Learning a Binding Site on a Phage Tail Assembly Chaperone, One Step at a Time

The target is a phage tail assembly chaperone protein from unclassified Pseudomonas, and the sequence shown may be only one domain of it. The binder is a small helical protein. Every structure and every effect on binding described here is computed from models, and none has been tested in the laboratory.

Target sequence: MGVYFDPVSLGFIPEAWRTDGTYTEETWPENAVLLDGEQEDQFWKREPPTGKQLGAANGLPAWVDPSPLTPMELAVAERLWRDREIEQIKWLRERHRDQQEIGGETAITAEQFGELLVYMQALRDWPQSDEFPDMEFRPIAPPWIAEQTQ

Starting binder sequence: MSKEEKIEKRKKIIKEKAKKIVKEFKKTIGDKDVTKKIEPKSDDGAGKFDLSTPEGLNSLLSQMNIVINSPLYSKEKKEKARKLLEELWEIFDI

Predicted starting complex, target first:
């Protein structure tokens, strides 16, 4: 049993759904095209190839380059990055405070600790920045942090 | 069973299976902006997607492909999303 492709909605409709009462003449997408076997094998129930997405060309399915992310999608991605970044480095803050409370030597200097706190605050404030969600303007980690988190 | 009764039973089955997939997808992703795009239409009309329709199912499929192909999600999250995508494809065979 085959499948239709609707180039307007970029959606697939099992052939059986046309005749089993799921659609009426009024609700059937007028531009839907029944795919042949090769088209079905290429596009139906297939993940897009890496770096591609489903689109339409000449009324038929095609693997196209992705559209640019919307501002909302970019914002989602940047908040996820920010949360992950904070989570990866906050053990440094906790360790330093524990070492101070115990007394004696600390693994990072007071200057490095200050830089860490400034960076963490910049991360918390990132979504409020005028440049958000442009990843080129992300808060910049102090270089020494990479040596600690490897 | 009448044709109309078969269609309504099938729609109910599809809707329930798709709701379970959405619930698991929300748990897997945990991103409120993404999960809002797949919120099922409730009985009171809230939400955007009727999961008993091809349009609703294809919208869900589109959102799952976004996660699978995004470099911003972990390998673990992508693999879980792929498993849910396979379950969604099986719904189209009902």
């Amino acid at each position: 049993m085959g499948v239709y492709f609707d180039p307007v909605s970029l959606g697939f409709i099992p052939e059986a759904w046309r005749t089993d009462g799921t659609y009426t003449e009024e609700t059937w997408p007028e531009n839907a095209v029944l795919l042949d076997g090769e088209q079905e094998d290429q596009f139906w129930k297939r993940e897009p190839p890496t770096g591609k997405q489903l689109g339409a060309a000449n009324g038929l399915p095609a693997w196209v380059d992705p559209s640019p992310l919307t501002p909302m999608e970019l914002a989602v991605a940047e908040r996820l990055w920010r949360d992950r970044e904070i989570e990866q480095i906050k053990w440094l803050r906790e360790r330093h405070r524990d070492q101070q409370e115990i007394g004696g030597e600390t693994a990072i200097t007071a200057e490095q600790f200050g830089e860490l706190l400034v960076y963490m605050q910049a991360l918390r404030d990132w979504p409020q920045s005028d440049e958000f969600p442009d990843m080129e303007f992300r808060p910049i980690a102090p270089p020494w942090i990479a040596e600690q988190t490897q | 069973m009448s044709k109309e009764e078969k269609i309504e039973k099938r729609k109910k089955i599809i809707k329930e299976k798709a709701k379970k997939i959405v619930k698991e997808f929300k748990k897997t992703i945990g991103d409120k902006d993404v999960t809002k795009k797949i919120e099922p239409k409730s009985d009171d009309g809230a939400g955007k997607f009727d999961l008993s329709t091809p349009e609703g199912l294809n919208s869900l499929l589109s959102q799952m492909n976004i996660v699978i192909n995004s470099p911003l999600y972990s390998k673990e999250k992508k693999e879980k999303a792929r498993k849910l995508l396979e379950e969604l494809w099986e719904i189209f065979d009902i």

The starting design lays helices 1, 3 and 4 against a surface built from short strands, a helical stretch and two loops. From helix 1, the binder's Lys3 and Ile7 rest on the target's Asp20 and Gly21, Ile14 sits against the target's Trp17, and Arg10 covers Trp17 while pairing its charge with Asp20 and hydrogen bonding to Thr22. From helix 3, the binder's Pro54 meets the target's Trp17 and Tyr23, Asn58 touches Gly11 and hydrogen bonds to the backbone of Phe12, and Asn65 lies on Pro48. From helix 4, the binder's Arg82 forms a salt bridge with the target's Glu47, Trp89 covers Lys45 and Arg46, Phe92 nestles by Pro14 and Trp44, and Asp93 pairs with Lys45. Leu72, in a loop, touches the target's Ala77 and hydrogen bonds to Arg84 through its own backbone.

Each step below makes its replacements in the parent, meaning the best design so far. The first parent is the starting design.

Step 1. Determine whether binding rises after S62N + N69Q, two replacements on helix 3.
Result: Yes, predicted binding rises, and this variant becomes the parent. Ser62 has no lasting contact with the target, whereas Asn62 hydrogen bonds to the backbone of the target's Leu10. Asn69 only grazes the target's Pro48 and Lys52, while Gln69 hydrogen bonds to the backbone of Pro49, Gly51 and Lys52. A likely reason is that both new side chains are larger and still polar, so they can reach backbone that the old ones miss. The step doesn't show how much each contributes.

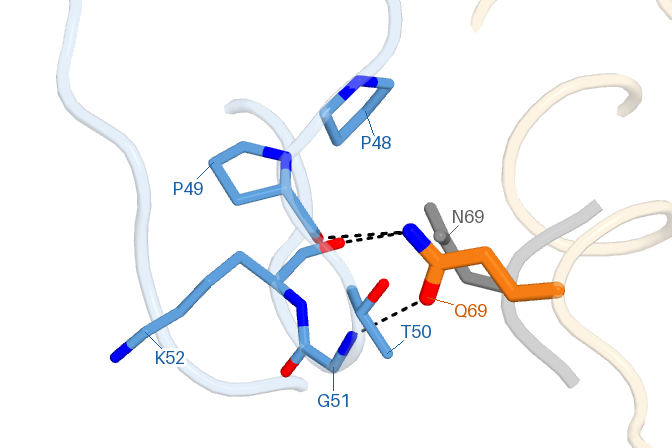
Close-up of N69Q, with the old side chain gray, the new one orange, and the target's Pro48, Pro49, Thr50, Gly51 and Lys52 blue. These views use one predicted model apiece and draw its polar contacts as dashes; some don't hold up in repeat predictions, and the text doesn't count them.

Step 2. Does I7V + K48L, one replacement on helix 1 and one in a loop, sacrifice binding strength?
Result: No, predicted strength improves, and both replacements carry forward into the new parent. Ile7 rests on the target's Asp20 and Gly21. Val7 keeps those neighbors and adds Thr22, so the smaller side chain still suits this spot. Residue 48 has no lasting contact with the target as either Lys or Leu, so any part it plays is not visible at the interface. The gain can't be divided between the two.

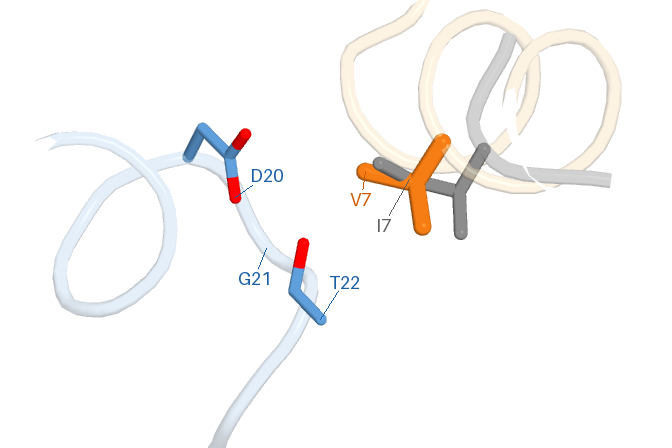
Close-up of I7V beside the target's Asp20, Gly21 and Thr22.

Step 3. Briefly: R10E + N62H, on helices 1 and 3, and binding?
Result: Impairs it badly, by prediction, so the parent stays. In the parent, Arg10 covers the target's Trp17, pairs with Asp20 and hydrogen bonds to Thr22, while Asn62 holds the backbone of Leu10. With both replaced, the model finds no placement it can trust, so the new contacts can't be read. One probable factor is charge: Glu10 is negative and would face the negative Asp20. The share due to His62 remains unknown.

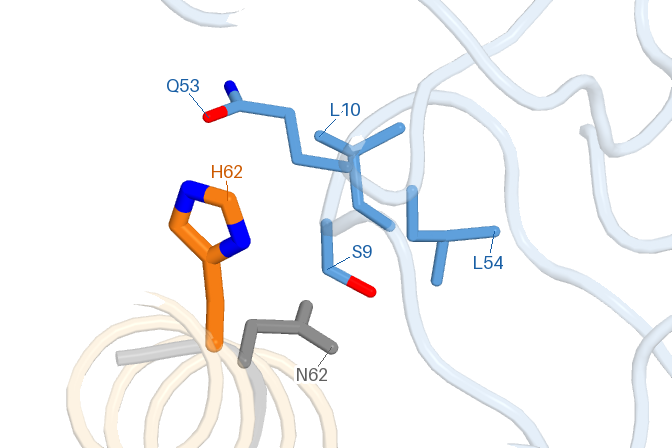
Close-up of N62H, with the variant laid onto the earlier design's pose, near the target's Ser9, Leu10, Gln53 and Leu54.

Step 4. Is the N58E + W89M variant, changed on helices 3 and 4, predicted to strengthen or weaken binding to the target?
Result: Predicted to weaken it greatly, and the parent is kept. Asn58 sits on the target's Gly11 and Phe12 and hydrogen bonds to the backbone of Phe12. Trp89 spreads over Lys45, Arg46 and Glu47. Once both are replaced, the modeled complex has no dependable arrangement. Met89 lacks the broad aromatic surface of Trp, which may matter here, but Glu58 changes at the same time and could be just as costly.

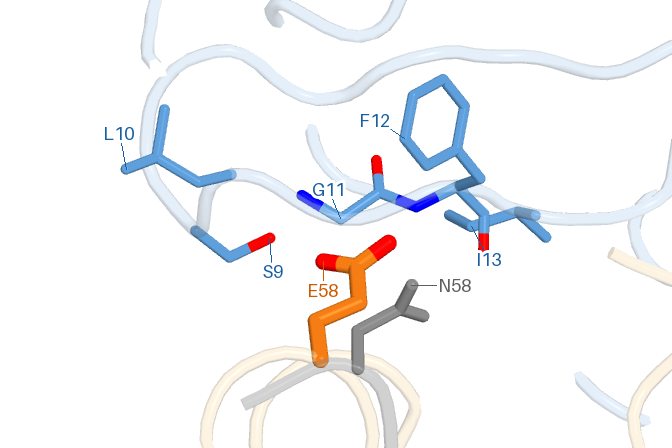
Close-up of N58E, with the variant laid onto the earlier design's pose, near the target's Ser9, Leu10, Gly11, Phe12 and Ile13.

Step 5. Could you be kind and say whether, after I66V + R82Y, on helices 3 and 4, the binder attaches to the target better than before?
Result: No, it is predicted to attach less well, and the parent is unchanged. Arg82 both touches the target's Glu47 and forms a salt bridge with it. Tyr82 still lies against Glu47 but, having no positive charge, can't keep the salt bridge, which probably contributes to the loss. Val66, smaller than Ile, now only brushes the target's Gln53, so it may share the blame.

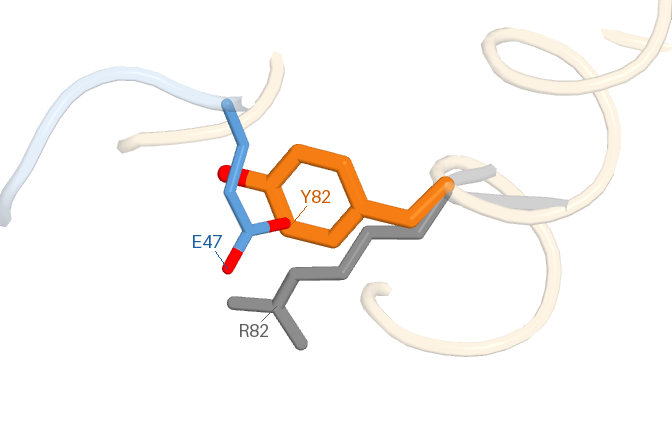
Close-up of R82Y beside the target's Glu47, with the old binder laid onto the new pose.

Step 6. Determine whether binding rises after I14D + E55D, on helices 1 and 3.
Result: No, predicted binding falls sharply, and the parent stands. Ile14 rests on the target's Trp17, and Asp14 loses that contact. A charged side chain is presumably a poor substitute for a greasy one beside an aromatic ring. Residue 55 moves from the target's Ser9 to Tyr23. The whole pose also shifts: the binder's Lys3 lets go of Asp20 and the backbone of Thr19, and Val7 loses Thr22. New contacts appear, including the binder's Asp31 on the target's Val76, without rescuing the prediction. The two replacements are not separated.

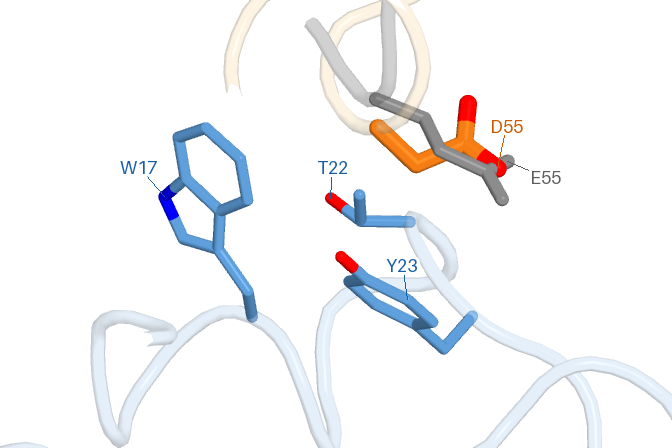
Close-up of E55D near the target's Trp17, Thr22 and Tyr23, with the old binder laid onto the new pose.

Step 7. Does Q69N + L85R, on helices 3 and 4, sacrifice binding strength?
Result: Yes, some strength is sacrificed in the prediction, and the parent remains. Gln69 hydrogen bonds to the backbone of the target's Pro49, Gly51 and Lys52, whereas Asn69 merely skims Glu47 and Pro48. The shorter side chain probably falls short. Arg85 gains a salt bridge with the target's Glu47 where Leu85 has no lasting contact, yet the pair still ranks lower. Elsewhere, the binder's Val7 loses Thr22 and Ile66 loses Gln53, while Leu57 gains Trp17.

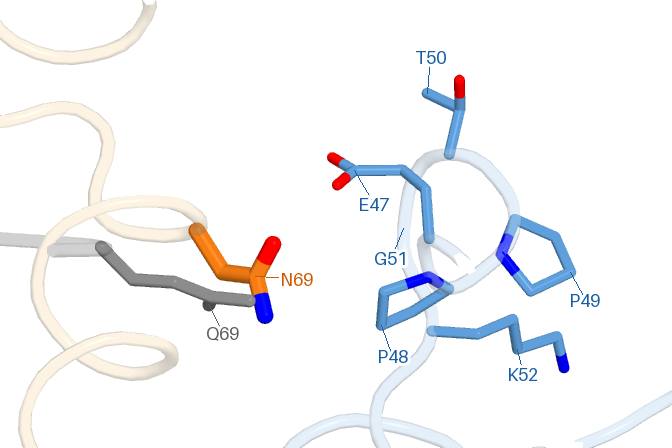
Close-up of Q69N beside the target's Glu47, Pro48, Pro49, Thr50, Gly51 and Lys52.

Step 8. Briefly: L72G + F92M, in a loop and on helix 4, and binding?
Result: Impairs it strongly, according to the model, so the parent holds its place. Phe92 lies against the target's Pro14, Trp17 and Trp44. Met92 keeps Trp44 and gains a hydrogen bond from its own backbone to Trp17, but gives up Pro14 and the side-chain packing on Trp17. Losing an aromatic ring among aromatic neighbors is a plausible cause. Leu72 makes only light contact with the target's Leu80 and Arg84, and Gly72 makes none that lasts, though its effect can't be ruled out. A new salt bridge between the binder's Glu90 and the target's Lys45 doesn't make up the difference.

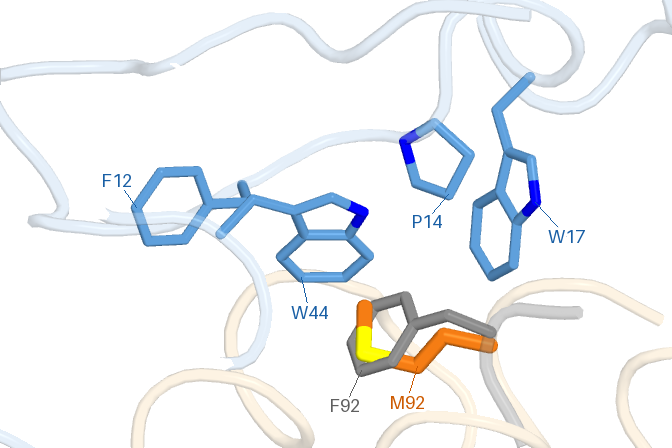
Close-up of F92M near the target's Phe12, Pro14, Trp17 and Trp44.

Step 9. Is the L85I + I91L variant, changed twice on helix 4, predicted to strengthen or weaken binding to the target?
Result: Predicted to strengthen it, and both replacements pass into the new parent. The contacts say little about why. Residue 85 has no lasting contact with the target as Leu or as Ile, and Leu91 does no more than graze the target's Trp17, which Ile91 doesn't reach. Both replacements swap one greasy side chain for another of the same size, and neither can be singled out.

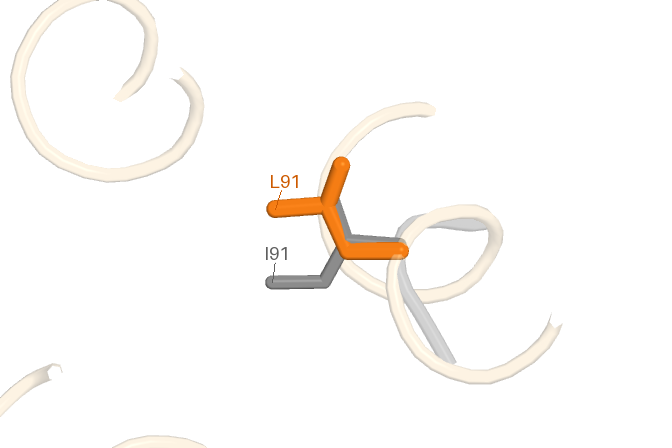
Close-up of I91L, where no target residue is close enough to be drawn.

Step 10. Could you be kind and say whether, after R10K + F92L, on helices 1 and 4, the binder attaches to the target better than before?
Result: No, the model expects it to attach less well, and the parent is retained. Lys10 keeps the positive charge, and with it the salt bridge to the target's Asp20 and the contact with Trp17, but loses the hydrogen bond to Thr22. Leu92 stays on Trp17 and Trp44 and adds a hydrogen bond from its backbone to Trp17, yet drops Pro14. Either loss might explain the result, since Lys is not a full stand-in for Arg, nor Leu for an aromatic ring.

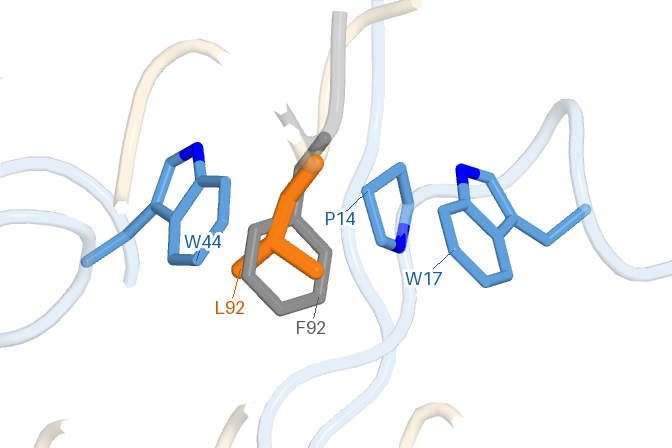
Close-up of F92L near the target's Pro14, Trp17 and Trp44, with the old binder laid onto the new pose.

Step 11. Determine whether binding rises after V7H + R10F, both on helix 1.
Result: No, predicted binding falls, and the parent doesn't change. His7 hydrogen bonds to the target's Thr22, including its backbone, and stays on Gly21, but leaves Asp20. Phe10 has no lasting contact at all, so the coverage of Trp17, the salt bridge with Asp20 and the hydrogen bond to Thr22 all vanish from this position. The missing positive charge is a reasonable suspect, although His7 may also cost something.

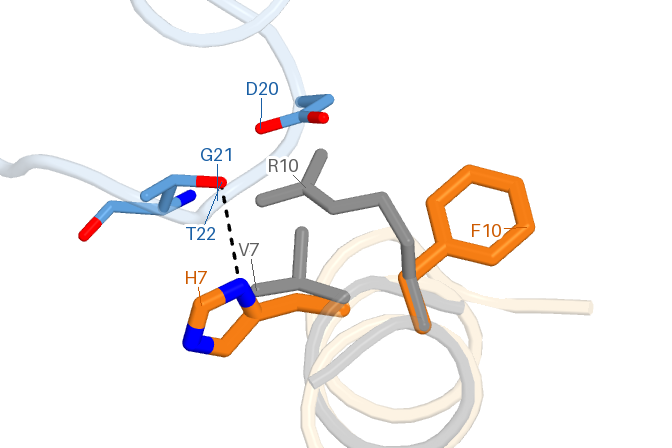
Close-up of V7H and R10F near the target's Asp20, Gly21 and Thr22, with the old binder laid onto the new pose.

Step 12. Does I14E + R82V, on helices 1 and 4, sacrifice binding strength?
Result: Yes, a great deal of predicted strength is sacrificed, and the parent stays in place. Ile14 lies on the target's Trp17, and Arg82 holds Glu47 through a salt bridge. With both changed, no binding arrangement emerges that can be relied on. The chemistry suggests trouble at both ends: Glu14 puts a charge where a greasy side chain sat, and Val82 can't form a salt bridge. The step doesn't tell which matters more.

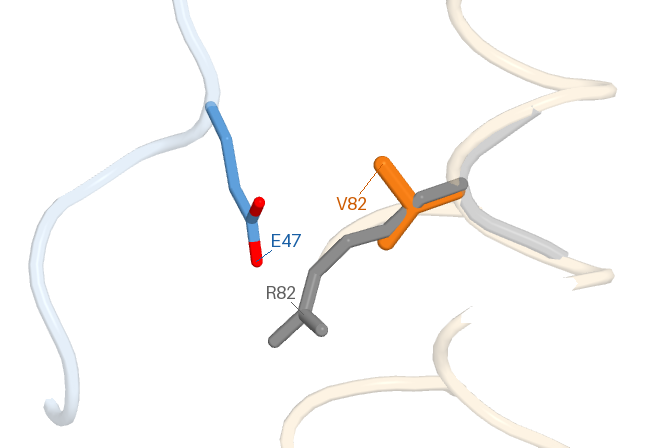
Close-up of R82V beside the target's Glu47, with the variant laid onto the earlier design's pose.

Step 13. Briefly: V7H + R10Y, both on helix 1, and binding?
Result: Impairs it, in the prediction, and the parent is kept. His7 again hydrogen bonds to the target's Thr22 and gives up Asp20. Tyr10 touches Asp20 only lightly, losing Trp17, Thr22 and the salt bridge. Tyr is polar but carries no positive charge to offer Asp20, which may be why it can't replace Arg. His7 is present too, so the cause stays shared.

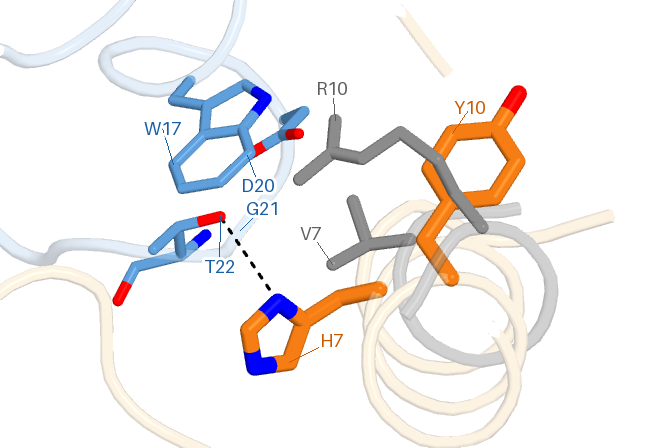
Close-up of V7H and R10Y near the target's Trp17, Asp20, Gly21 and Thr22.

Step 14. Is the R10L + D93Y variant, changed on helices 1 and 4, predicted to strengthen or weaken binding to the target?
Result: Predicted to weaken it severely, so the parent survives. Each replacement removes a charged partner: Arg10 pairs with the target's Asp20, and Asp93 with the target's Lys45. Neither Leu nor Tyr can form those salt bridges, a likely part of the problem. The model offers no pose firm enough to show what the new side chains do, or which one does the greater harm.

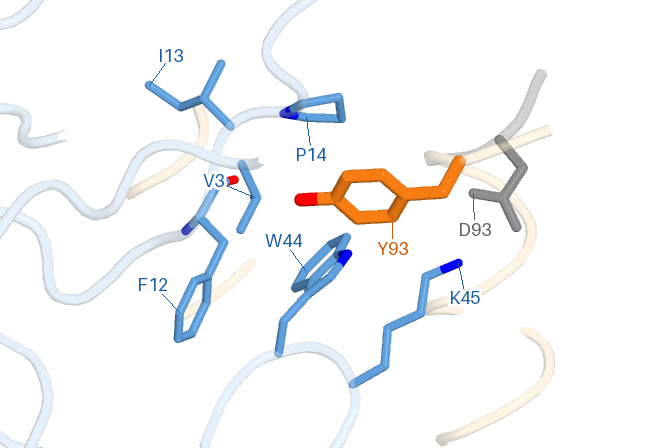
Close-up of D93Y near the target's Val3, Phe12, Ile13, Pro14, Trp44 and Lys45, with the variant laid onto the earlier design's pose.

Step 15. Could you be kind and say whether, after K3L + R10E, both on helix 1, the binder attaches to the target better than before?
Result: No, it is predicted to attach far less well, and the parent is unchanged. Lys3 hydrogen bonds to the backbone of the target's Thr19 and lies on Asp20, while Arg10 serves Trp17, Asp20 and Thr22. Neither Leu3 nor Glu10 keeps any lasting contact, and the binder takes up a different pose. Taking positive charge away from the neighborhood of the negative Asp20 probably hurts, with both positions implicated.

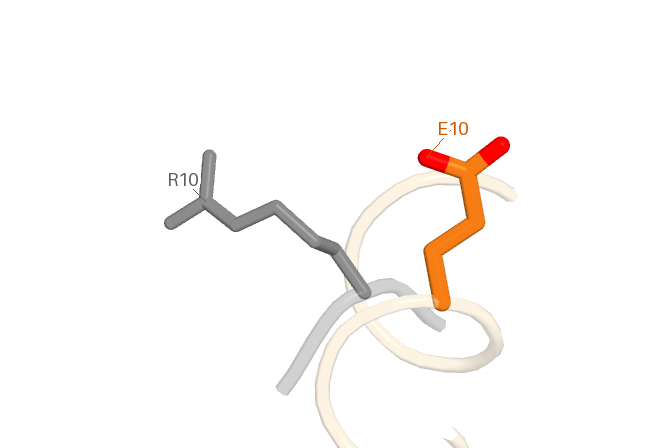
Close-up of R10E, with the old binder laid onto the new pose and no target residue close enough to be drawn.

The overall best is the parent formed in step 9. It carries I7V, K48L, S62N, N69Q, L85I and I91L, and it is predicted to bind far more strongly than the starting design, through an interface the model places with confidence.

Final binder sequence: MSKEEKVEKRKKIIKEKAKKIVKEFKKTIGDKDVTKKIEPKSDDGAGLFDLSTPEGLNSLLNQMNIVIQSPLYSKEKKEKARKLIEELWELFDI

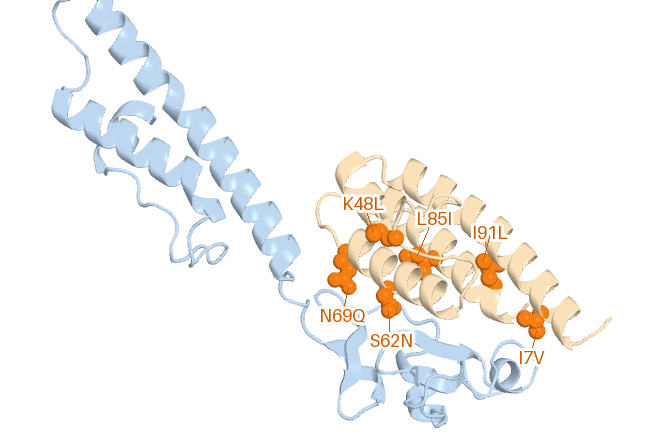
The whole final complex, with the target pale blue, the binder pale orange, and the side chains that differ from the start shown as orange spheres.

What does this target want from a binder? Around its Asp20, the predictions favor positive charge, above all Arg at position 10. Glu, Leu, Lys, Phe and Tyr all do worse there, though always beside a second replacement, and Lys, which keeps the charge, still falls short. Lys3 appears to support the same patch. Against the target's Trp17, position 14 favors a greasy side chain, and both variants with an acid there fare far worse. At position 7, small and greasy Val is favored, while His ranks lower in company with a changed Arg10.

Along the strand and the loop at residues 48 to 52, the predictions favor polar side chains long enough to reach backbone: Asn62 for Leu10, and Gln69 for Pro49, Gly51 and Lys52. Gln beats Asn at position 69 in both directions tried, each time with a partner change. Asn58 seems worth keeping for the backbone of Phe12.

On helix 4, Phe92 is favored among Pro14, Trp17 and Trp44, since variants with Met or Leu rank lower. Trp89 looks valuable over Lys45 and Arg46. Arg82 suits Glu47, and Asp93 suits Lys45, so opposite charges should stay matched. What to avoid, then, is acid facing Asp20 or Trp17, shortened polar side chains near the loop, and loss of aromatic surface on helix 4. An added salt bridge is no guarantee of a gain, as Arg85 shows. Finally, replacements at 48, 85 and 91 accompany predicted gains with little or no contact to explain them, so positions outside the interface also deserve a look.